Editing an antibody against a DUF952 domain-containing protein

The target is a DUF952 domain-containing protein from Spirosomataceae: MATIYHITTKDWWATFENLDYYESPTFNEETFIHLSTTEQVSGVLERYYAGQTNLLKLHVDTEKLSAALKYEQATNNEYFPHLYGRLNKSAVLVVEFI

The starting antibody Fv, with heavy (HC) and light (LC) chains each numbered sequentially: VH: QVQLQESGAEVMKPGASVKISCKATGYTFKFYFMEWMKQRPGGGLEYIGEIIMGNGGTYYNEKFKGKATFTADTSSNTAYMQLSSLTSEDSAVYYCARLVRNILYWGQGTTLTVSS VL: DIELTQSPATLSVTPGDSVSLSCRASQSVNNYLHWYQQKSHEPPRLLIKYATELVSGIPSRFSGSGSGTDFTLSINSVETEDFGMYFCGQSFSLPTTFGGGTKLEIK

A model of the two together, with the target as the first chain:
């Protein structure tokens, strides 16, 4: 089992409360959901969530994803996991306040 | 329709502990938020903290760490808040509230009276 | 913690008057500011979410404005059912915080 992460706000997550899937705020524009490895989470928080609090870290089981997962080169010459499709909530193991 | 049913009013002695329940009914999915608030007579509302139903993740307002403990029974959609080492300062109405599609639905409130 | 300061503490009016209630935040909460009404012996009821969005079922005489640090709840032509307490609350930052309230009472 390999676990990767997604950072979102409590308010945004709550809009999907009664659905069995999740989409990131930019999903309709980018067509994929940004995910992070353990080592990448702190950088994501610094770059994209400065000044925003009330955040959640979703723990995602890569083996339970229904959409295609691709590791693509992005910021800092790092390969980031990109989920090309909706995140099925059955793949979310833990929702954690950060 | 989301509905929350809190346990009934409590009269307690100083030093005791109390456990307040909040049962959610209506449509639910995995991982929803149950918030807890305190309101003293003549006072404003205070946020105590919250629990994520489904996996038990919690956040506590620093002011209430050590006072409040949240638990849940996901099979019955019931959240619990235990208040320990009660004092007269704990006398208040306690609300649970559930966030659904960015609307906060409040329970009816549980009145706690702590008197010697 | 983000402090919310409501003013005035009490507002005495005659039914039919139009009023404005103020809520000021100690730092920006963007539009993550919500307005609640609370009548005696009842839980709070959400009126306005995200500073300006009227909740379904709330009369159109209620409206909200502002962003950042300064927010206003307006009631056009107050009705007798509107008397009670009004709170603002912010969901931008944990812990969630509330203002001290404004009591709307009959003159």
């Amino acid at each position: 089992m390999a676990t990767i992460y997604h950072i979102t706000t409590k308010d945004w997550w709550a809009t999907f409360e009664n659905l069995d899937y999740y989409e990131s705020p930019t999903f309709n524009e980018e067509t994929f959901i940004h995910l992070s490895t353990t080592e990448q989470v702190s950088g994501v928080l610094e770059r994209y969530y400065a000044g925003q609090t009330n955040l959640l870290k979703l723990h995602v089981d890569t083996e339970k994803l229904s959409a295609a997962l691709k590791y693509e080169q992005a910021t800092n010459n790092e390969y980031f996991p990109h989920l090309y499709g909706r995140l099925n909530k059955s793949a979310v193991l833990v929702v954690e306040f950060i | 329709q989301v509905q929350l049913q809190e346990s009934g009013a409590e009269v307690m002695k100083p030093g005791a502990s109390v456990k307040i329940s909040c049962k959610a009914t209506g449509y639910t999915f995995k991982f929803y938020f149950m918030e807890w608030m305190k309101q003293r007579p003549g006072g404003g509302l205070e946020y105590i903290g919250e629990i994520i139903m489904g996996n038990g993740g919690t956040y506590y307002n620093e002011k209430f760490k050590g006072k409040a403990t949240f638990t849940a029974d996901t099979s019955s959609n019931t959240a619990y808040m235990q208040l320990s080492s009660l004092t007269s300062e704990d006398s208040a109405v306690y609300y649970c509230a559930r966030l659904v599609r960015n609307i906060l639905y409040w329970g009816q409130g549980t009145t706690l009276t702590v008197s010697s | 913690d983000i402090e919310l300061t409501q003013s005035p503490a009490t507002l005495s009016v005659t039914p039919g008057d139009s009023v404005s209630l103020s809520c000021r935040a100690s730092q920006s909460v963007n539009n993550y500011l919500h307005w609640y009404q609370q009548k005696s012996h009842e839980p709070p009821r959400l009126l306005i979410k995200y500073a300006t969005e009227l909740v379904s079922g709330i009369p159109s005489r209620f409206s909200g404005s502002g962003s950042g640090t300064d927010f206003t709840l307006s009631i056009n032509s107050v009705e007798t059912e509107d008397f009670g307490m009004y709170f603002c609350g912010q969901s931008f930052s944990l812990p969630t915080t509330f203002g001290g309230g404004t009591k709307l009472e009959i003159k």

Nothing was tested in the lab; every structure and every effect on binding is a model's prediction.

The first mutant changed HC tyrosine 59 to aspartate, LC tyrosine 50 to serine, LC serine 93 to threonine and LC leucine 94 to glycine. HC Tyr59 and LC Leu94 had both rested against target Phe97, LC Ser93 had hydrogen-bonded to target Thr53, and LC Tyr50 had grazed target Asp11. The predicted outcome was far looser binding than the starting design, which remained the reference. No reliable pose emerged, but stripping hydrophobic cover from Phe97 was a plausible cause.

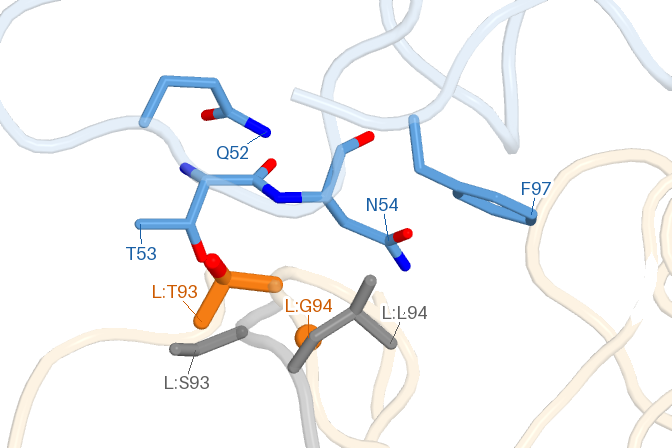
LC leucine 94 to glycine and serine 93 to threonine, overlaid on the reference pose near target Thr53, Asn54 and Phe97, with old side chains gray, new ones orange and target residues blue. In every panel, a dashed line is a polar contact in that particular model; the text counts only contacts that most of the models share.

The second mutant combined HC threonine 58 to serine, HC leucine 99 to threonine, LC phenylalanine 92 to tyrosine and LC leucine 94 to glutamate. HC Leu99 had packed against target Lys10 and Ala14, and LC Leu94 against target Asn54 and Phe97; the others made only glancing contact. The edits were thought to leave the antibody about as able to bind, and were not kept. LC Glu94 retained Asn54 but lost Phe97, and HC Thr99 only brushed the target, so neither leucine seemed indispensable.

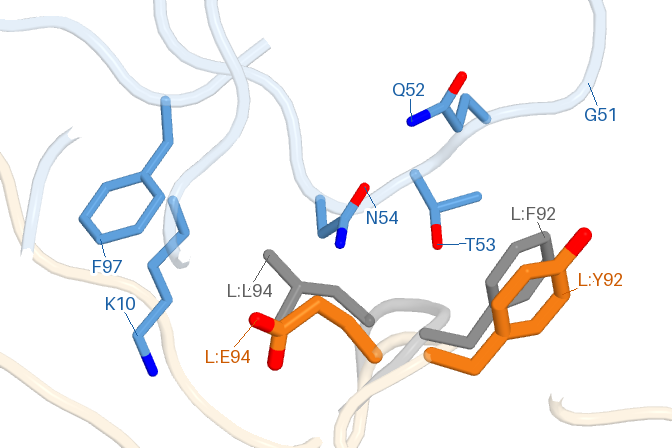
LC leucine 94 to glutamate and phenylalanine 92 to tyrosine, near target Thr53, Asn54 and Phe97.

Next came HC tyrosine 32 to threonine, phenylalanine 33 to histidine, glutamate 50 to aspartate and arginine 98 to tyrosine. HC Phe33 had sat among target Lys10, Trp13, Ala14, Leu56 and Phe97, and HC Tyr32 against target Glu17. HC Glu50 and Arg98 had formed salt bridges with Lys10 and Glu17, respectively. The model suggested this mutant should bind far less tightly than the reference. It could not be placed with confidence; a more polar ring, a shorter acid and a lost positive charge were all suspects.

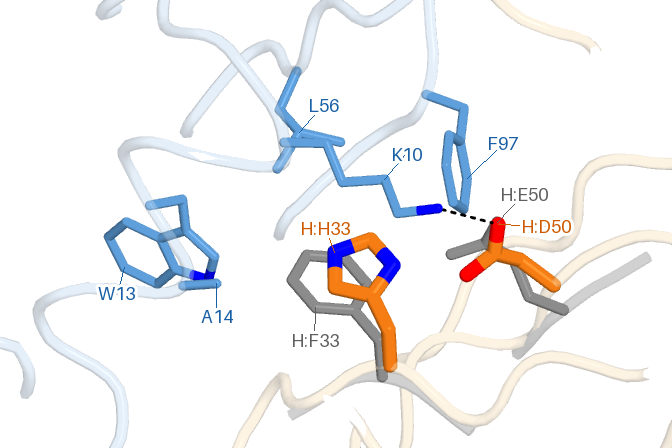
HC phenylalanine 33 to histidine and glutamate 50 to aspartate, with target Lys10, Trp13, Leu56 and Phe97.

The fourth mutant carried HC arginine 98 to tyrosine, HC leucine 99 to arginine, HC arginine 101 to threonine and LC leucine 94 to glutamine. These positions had supplied, in order, the bridge to target Glu17, packing against target Lys10 and Ala14, a light touch near target Asn18, and packing against target Asn54 and Phe97. Binding was computed to be far looser, with no trustworthy pose. Losing the bridge while putting a positive charge near Lys10 may have been responsible.

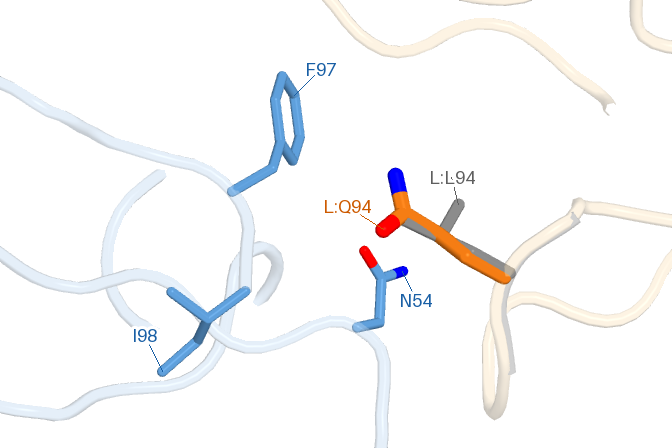
LC leucine 94 to glutamine, overlaid on the reference pose beside target Asn54 and Phe97.

The fifth changed HC phenylalanine 29 to tyrosine, HC tyrosine 32 to arginine, HC isoleucine 52 to leucine and LC tyrosine 32 to threonine. HC Phe29 had lain along the target loop from Glu17 to Asp20, HC Tyr32 against Glu17, and HC Ile52 against target Val95 and Phe97. LC Tyr32 had skimmed target Asp11. This set was predicted to leave the antibody far less able to bind. Without a dependable structure, the cause stayed unclear.

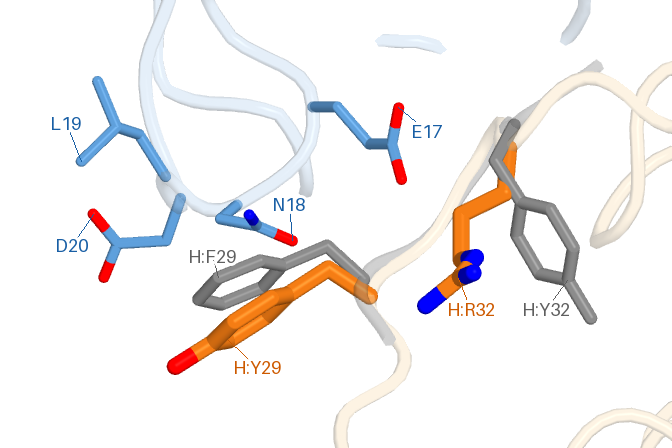
HC phenylalanine 29 to tyrosine and tyrosine 32 to arginine, beside target Glu17 through Asp20.

The sixth mutant took HC tyrosine 32 to threonine, HC phenylalanine 33 to tryptophan, HC threonine 58 to arginine and LC tyrosine 50 to phenylalanine. The HC rings had met target Glu17 and the patch around target Trp13, respectively, while the other two residues lay at the fringe. It was expected to bind about as well as the reference, which stayed in place. HC Trp33 still packed against target Lys10, Trp13 and Leu56, and LC Phe50 settled against target Asp11. Position 33 apparently had room for a larger aromatic.

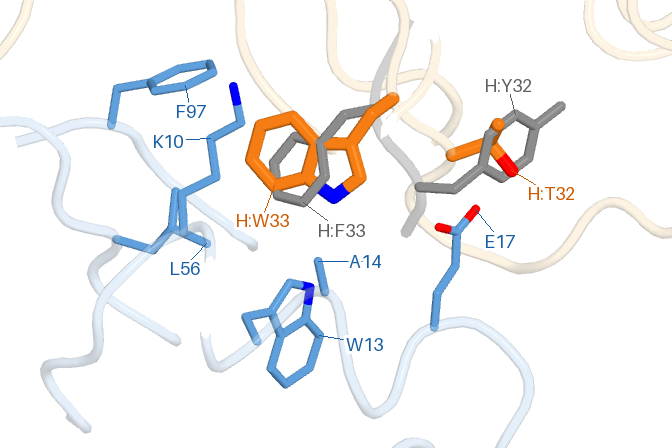
HC phenylalanine 33 to tryptophan and tyrosine 32 to threonine, with target Lys10, Trp13, Glu17 and Leu56.

The seventh paired HC phenylalanine 29 to serine with LC serine 93 to glutamine. The phenylalanine had covered target Glu17 through Asp20, and the serine had hydrogen-bonded to target Thr53. The prediction was far tighter binding, and this mutant became the reference. HC Ser29 hydrogen-bonded to Glu17, and HC Lys30 reached the backbone of target Lys89, while LC Gln93 only grazed the target. A small hydroxyl probably suited this largely polar loop better than a bulky ring.

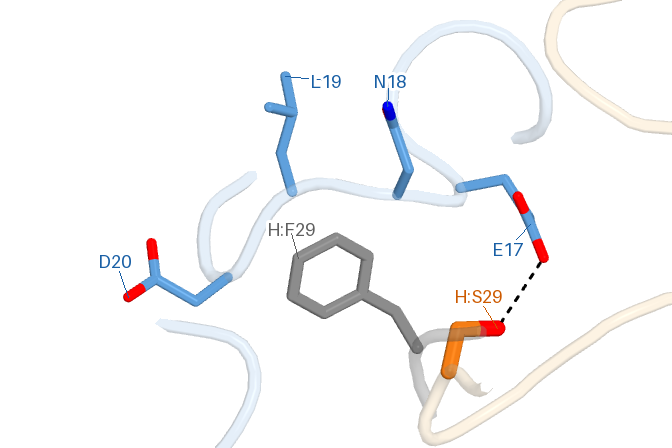
HC phenylalanine 29 to serine, beside target Glu17, Asn18, Leu19 and Asp20.

The eighth mutant replaced tyrosines: HC tyrosine 27 to phenylalanine, HC tyrosine 59 to leucine, and LC tyrosines 32 and 50 to phenylalanine. HC Tyr27 had hydrogen-bonded to the backbone of target Asn18, HC Tyr59 had leaned on target Phe97, and the LC pair had brushed target Asp11. The edits were thought to leave the antibody far less able to bind. All the new side chains packed against the target, but the Asn18 bond vanished, as did the HC Lys30 bond to target Lys89. Extra packing seemingly could not replace those polar contacts.

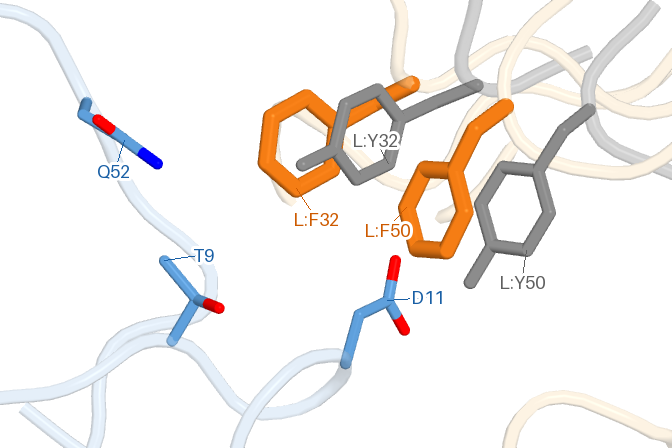
LC tyrosines 32 and 50 to phenylalanine, near target Thr9, Asp11 and Gln52.

Then came LC phenylalanine 92 to tyrosine and glutamine 93 to serine, both at positions lightly touching the target loop around Asn54. This mutant was expected to bind as well as the reference, and was not adopted. LC Tyr92 made a backbone hydrogen bond to target Thr53, which LC Ser93 merely skimmed. Since undoing the glutamine had no apparent cost, HC Ser29 looked the likelier source of the earlier gain.

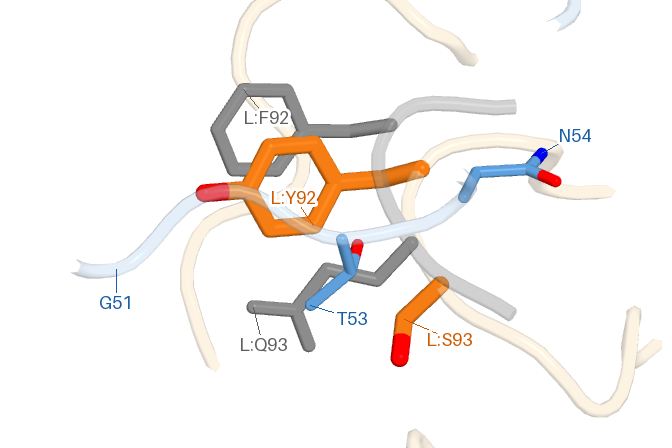
LC phenylalanine 92 to tyrosine and glutamine 93 to serine, beside target Gly51, Thr53 and Asn54.

The tenth mutant combined HC asparagine 55 to glycine, HC arginine 101 to asparagine, LC phenylalanine 92 to tyrosine and LC leucine 94 to methionine. HC Asn55 had hydrogen-bonded to the backbone of target Val95, and HC Arg101 to target Asn18. LC Phe92 had grazed target Asn54, and LC Leu94 had packed against it and target Phe97. Binding was predicted to be tighter, and all four edits entered the reference. HC Gly55 now bonded to Val95 backbone to backbone, LC Met94 kept the leucine's contacts, and HC Phe31 added packing against target Trp13 and Lys89, though HC Lys30 and Asn101 gave up hydrogen bonds. Glycine may have let the loop lie closer to the target strand, but no edit was tested alone.

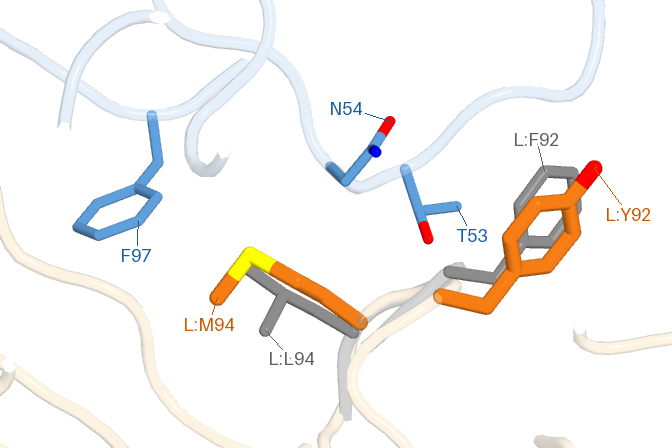
LC leucine 94 to methionine and phenylalanine 92 to tyrosine, with target Thr53, Asn54 and Phe97.

The eleventh changed HC glycine 56 to lysine and threonine 58 to valine, which had brushed target Val95 and Phe97, respectively. The model left this antibody less able to bind than the reference. HC Lys56 packed against target Val94 and made its own backbone bond to Val95, but the HC Gly55 bond and the packing against target Lys89 disappeared. The new side chain may have nudged the loop out of position.

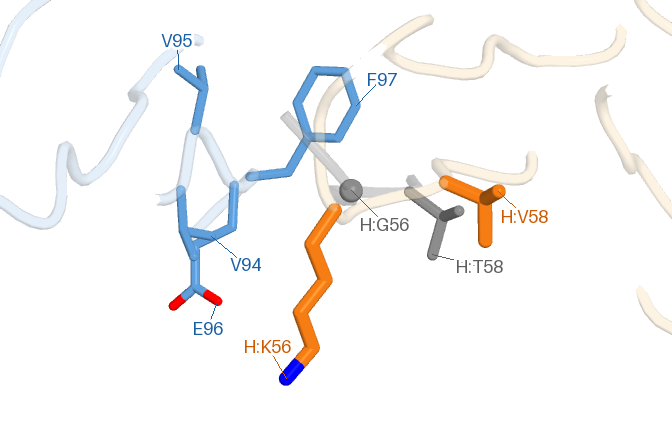
HC glycine 56 to lysine and threonine 58 to valine, along target Val94 through Phe97.

The twelfth carried HC lysine 30 to arginine, phenylalanine 33 to proline, glycine 56 to asparagine and asparagine 102 to arginine. HC Lys30 had rested on target Lys89, and HC Phe33 on target Lys10, Trp13, Leu56 and Phe97; the others had little contact. It was expected to bind far less tightly, and yielded no convincing pose. Proline, which removes the aromatic ring and constrains the backbone, was the leading suspect.

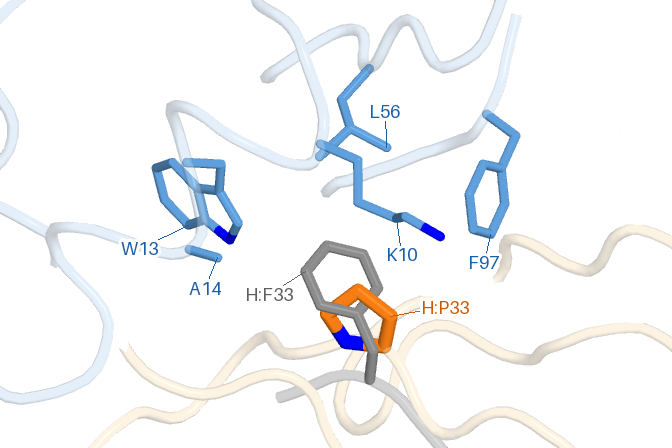
HC phenylalanine 33 to proline, among target Lys10, Trp13, Leu56 and Phe97.

The thirteenth mutant made HC serine 29 to phenylalanine, glycine 55 to asparagine, glycine 57 to lysine and asparagine 102 to glycine. The serine had hydrogen-bonded to target Glu17, both glycines had bonded to the backbone of target Val95, and the asparagine had grazed the target helix around Ala14. The computed result was far looser binding. HC Phe29 packed against Glu17 without the hydrogen bond, and HC Lys57 only skimmed the strand, though HC Asn55 still bonded to Val95. The lost bonds at positions 29 and 57 probably both mattered.

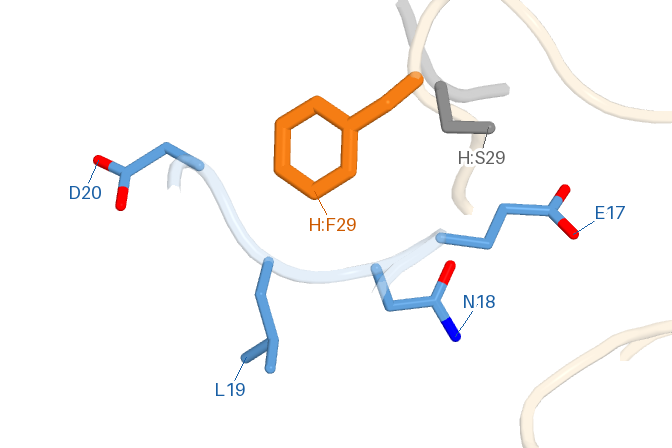
HC serine 29 to phenylalanine, near target Glu17 through Asp20.

Next were HC phenylalanine 31 to tryptophan and LC serine 91 to glutamine. The phenylalanine had nestled among target Trp13, Lys89, Val92 and Val95, while the serine had no stable contact. The pair was predicted to leave the antibody far less able to bind. HC Trp31 kept Trp13 and Val95 but shifted toward target Leu93 and Val94, and the HC Gly55 backbone bond broke. The ring may have been too large, although LC Gln91, now brushing target Lys10, could have contributed.

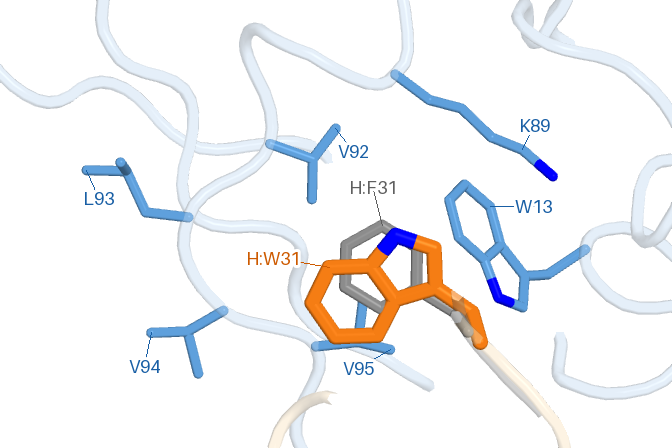
HC phenylalanine 31 to tryptophan, with target Trp13, Lys89 and Val92 through Val95.

The fifteenth combined HC serine 29 to phenylalanine, HC asparagine 101 to glutamine, HC asparagine 102 to glycine and LC tyrosine 32 to phenylalanine. The serine had bonded to target Glu17, the asparagines had lightly touched the target helix, and the tyrosine had packed against target Asp11. According to the model, it should bind far less tightly than the reference. LC Phe32 kept its contact, but HC Phe29 packed only against target Asn18. Losing the Glu17 bond and the HC Gly55 bond to target Val95 offered a likely explanation.

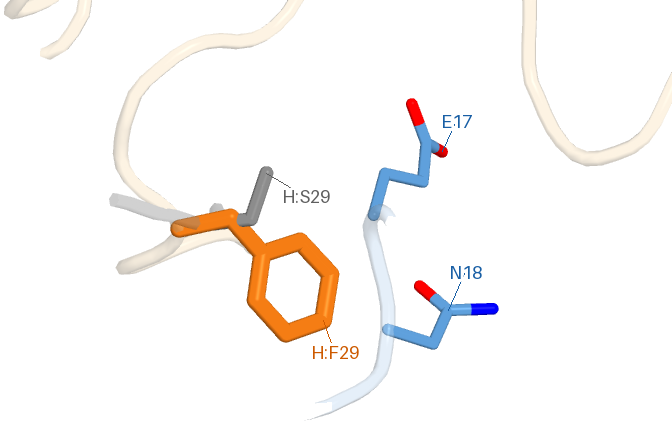
HC serine 29 to phenylalanine, shown with target Glu17 and Asn18.

The sixteenth changed HC phenylalanine 31 to asparagine and glycine 55 to arginine. The ring had filled the space between target Trp13, Lys89, Val92 and Val95, and the glycine had bonded to Val95. The predicted outcome was looser binding. HC Asn31 lost that packing and only grazed target Glu17. HC Arg55 bonded to the Val92 backbone and lay against Val95, perhaps partly compensating, but HC Gly57 lost its backbone bond.

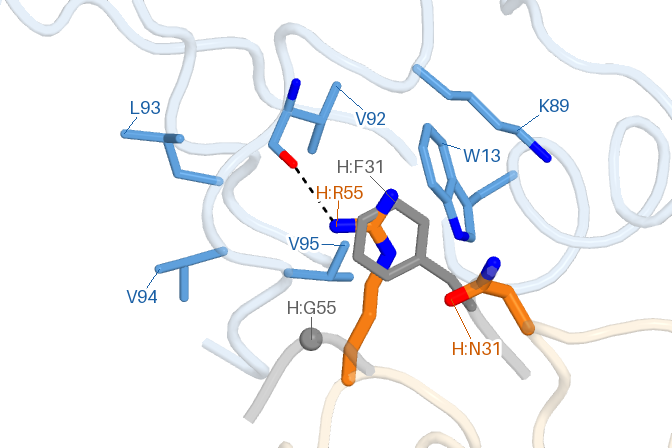
HC glycine 55 to arginine and phenylalanine 31 to asparagine, near target Trp13, Val92 and Val95.

Another mutant paired HC glycine 55 to isoleucine with HC arginine 98 to aspartate, at the backbone bond to target Val95 and the salt bridge to target Glu17. These edits were thought to leave the antibody far less able to bind. HC Ile55 traded the bond for packing against target Val94 and Val95. HC Asp98 put a negative charge beside Glu17, which also lost its bond to HC Ser29, so repulsion was probably a major cost.

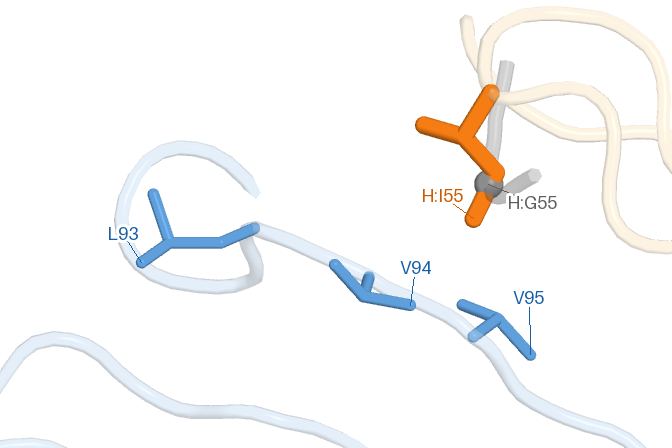
HC glycine 55 to isoleucine, beside target Leu93, Val94 and Val95.

The eighteenth made HC serine 29 to phenylalanine and leucine 99 to glycine. The serine had bonded to target Glu17, while the leucine had only brushed target Lys10, Ala14 and Glu17. It was expected to bind far less tightly than the reference. HC Phe29 left Glu17 for target Asn18 through Asp20, and HC Gly99 made no lasting contact. Every return to phenylalanine at position 29 had brought a large predicted loss, which implicated that edit, though it always had company.

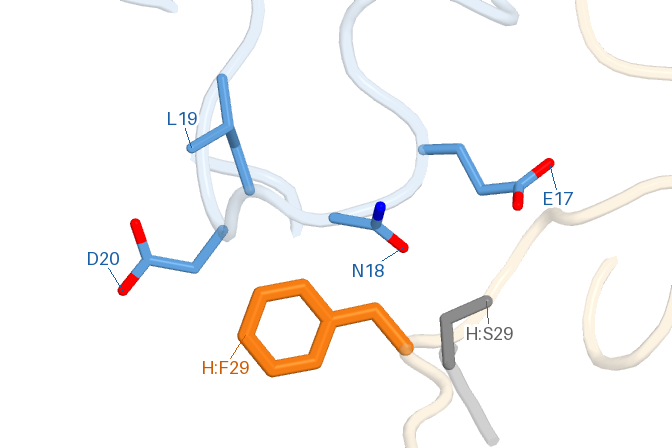
HC serine 29 to phenylalanine, along the target loop from Glu17 to Asp20.

The tenth mutant was the best design overall, predicted to bind far more tightly than the start. It carried HC Ser29, Gly55 and Asn101, and LC Tyr92, Gln93 and Met94: VH: QVQLQESGAEVMKPGASVKISCKATGYTSKFYFMEWMKQRPGGGLEYIGEIIMGGGGTYYNEKFKGKATFTADTSSNTAYMQLSSLTSEDSAVYYCARLVNNILYWGQGTTLTVSS VL: DIELTQSPATLSVTPGDSVSLSCRASQSVNNYLHWYQQKSHEPPRLLIKYATELVSGIPSRFSGSGSGTDFTLSINSVETEDFGMYFCGQSYQMPTTFGGGTKLEIK

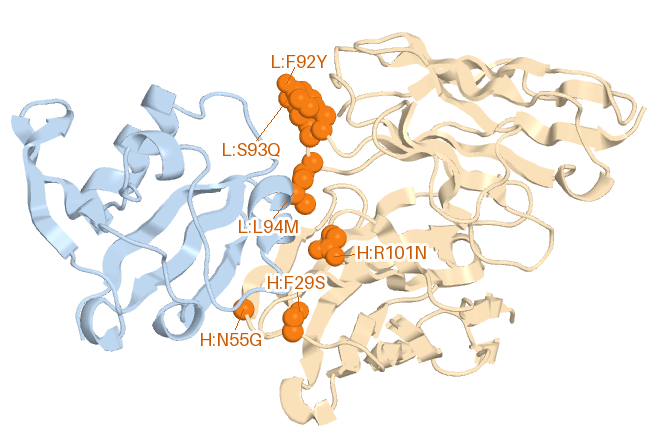
The whole final complex, with the target pale blue, the binder pale orange and side chains that differ from the start as orange spheres.

The predictions favored a hydrophobic center ringed by well-matched polar contacts. The target patch around Trp13, Leu56, Val95 and Phe97 wanted phenylalanine at HC 31 and a large aromatic at HC 33, supported by HC Ile52, HC Tyr59 and the more forgiving LC 94. Target Lys10 paired with HC Glu35 and Glu50. Target Glu17 favored a positive HC Arg98 and a small hydrogen-bond donor, serine, at HC 29, while HC Tyr27 bonded to neighboring Asn18. Along the target strand, glycines at HC 55 and 57 allowed backbone bonds to Val95.

The modelled results argued against a ring at HC 29, a larger or polar residue at HC 31, histidine or proline at HC 33, loss of the positive charge at HC 98, and bulky side chains at HC 55 through 57. Because edits always came in groups, each of these preferences remained an inference.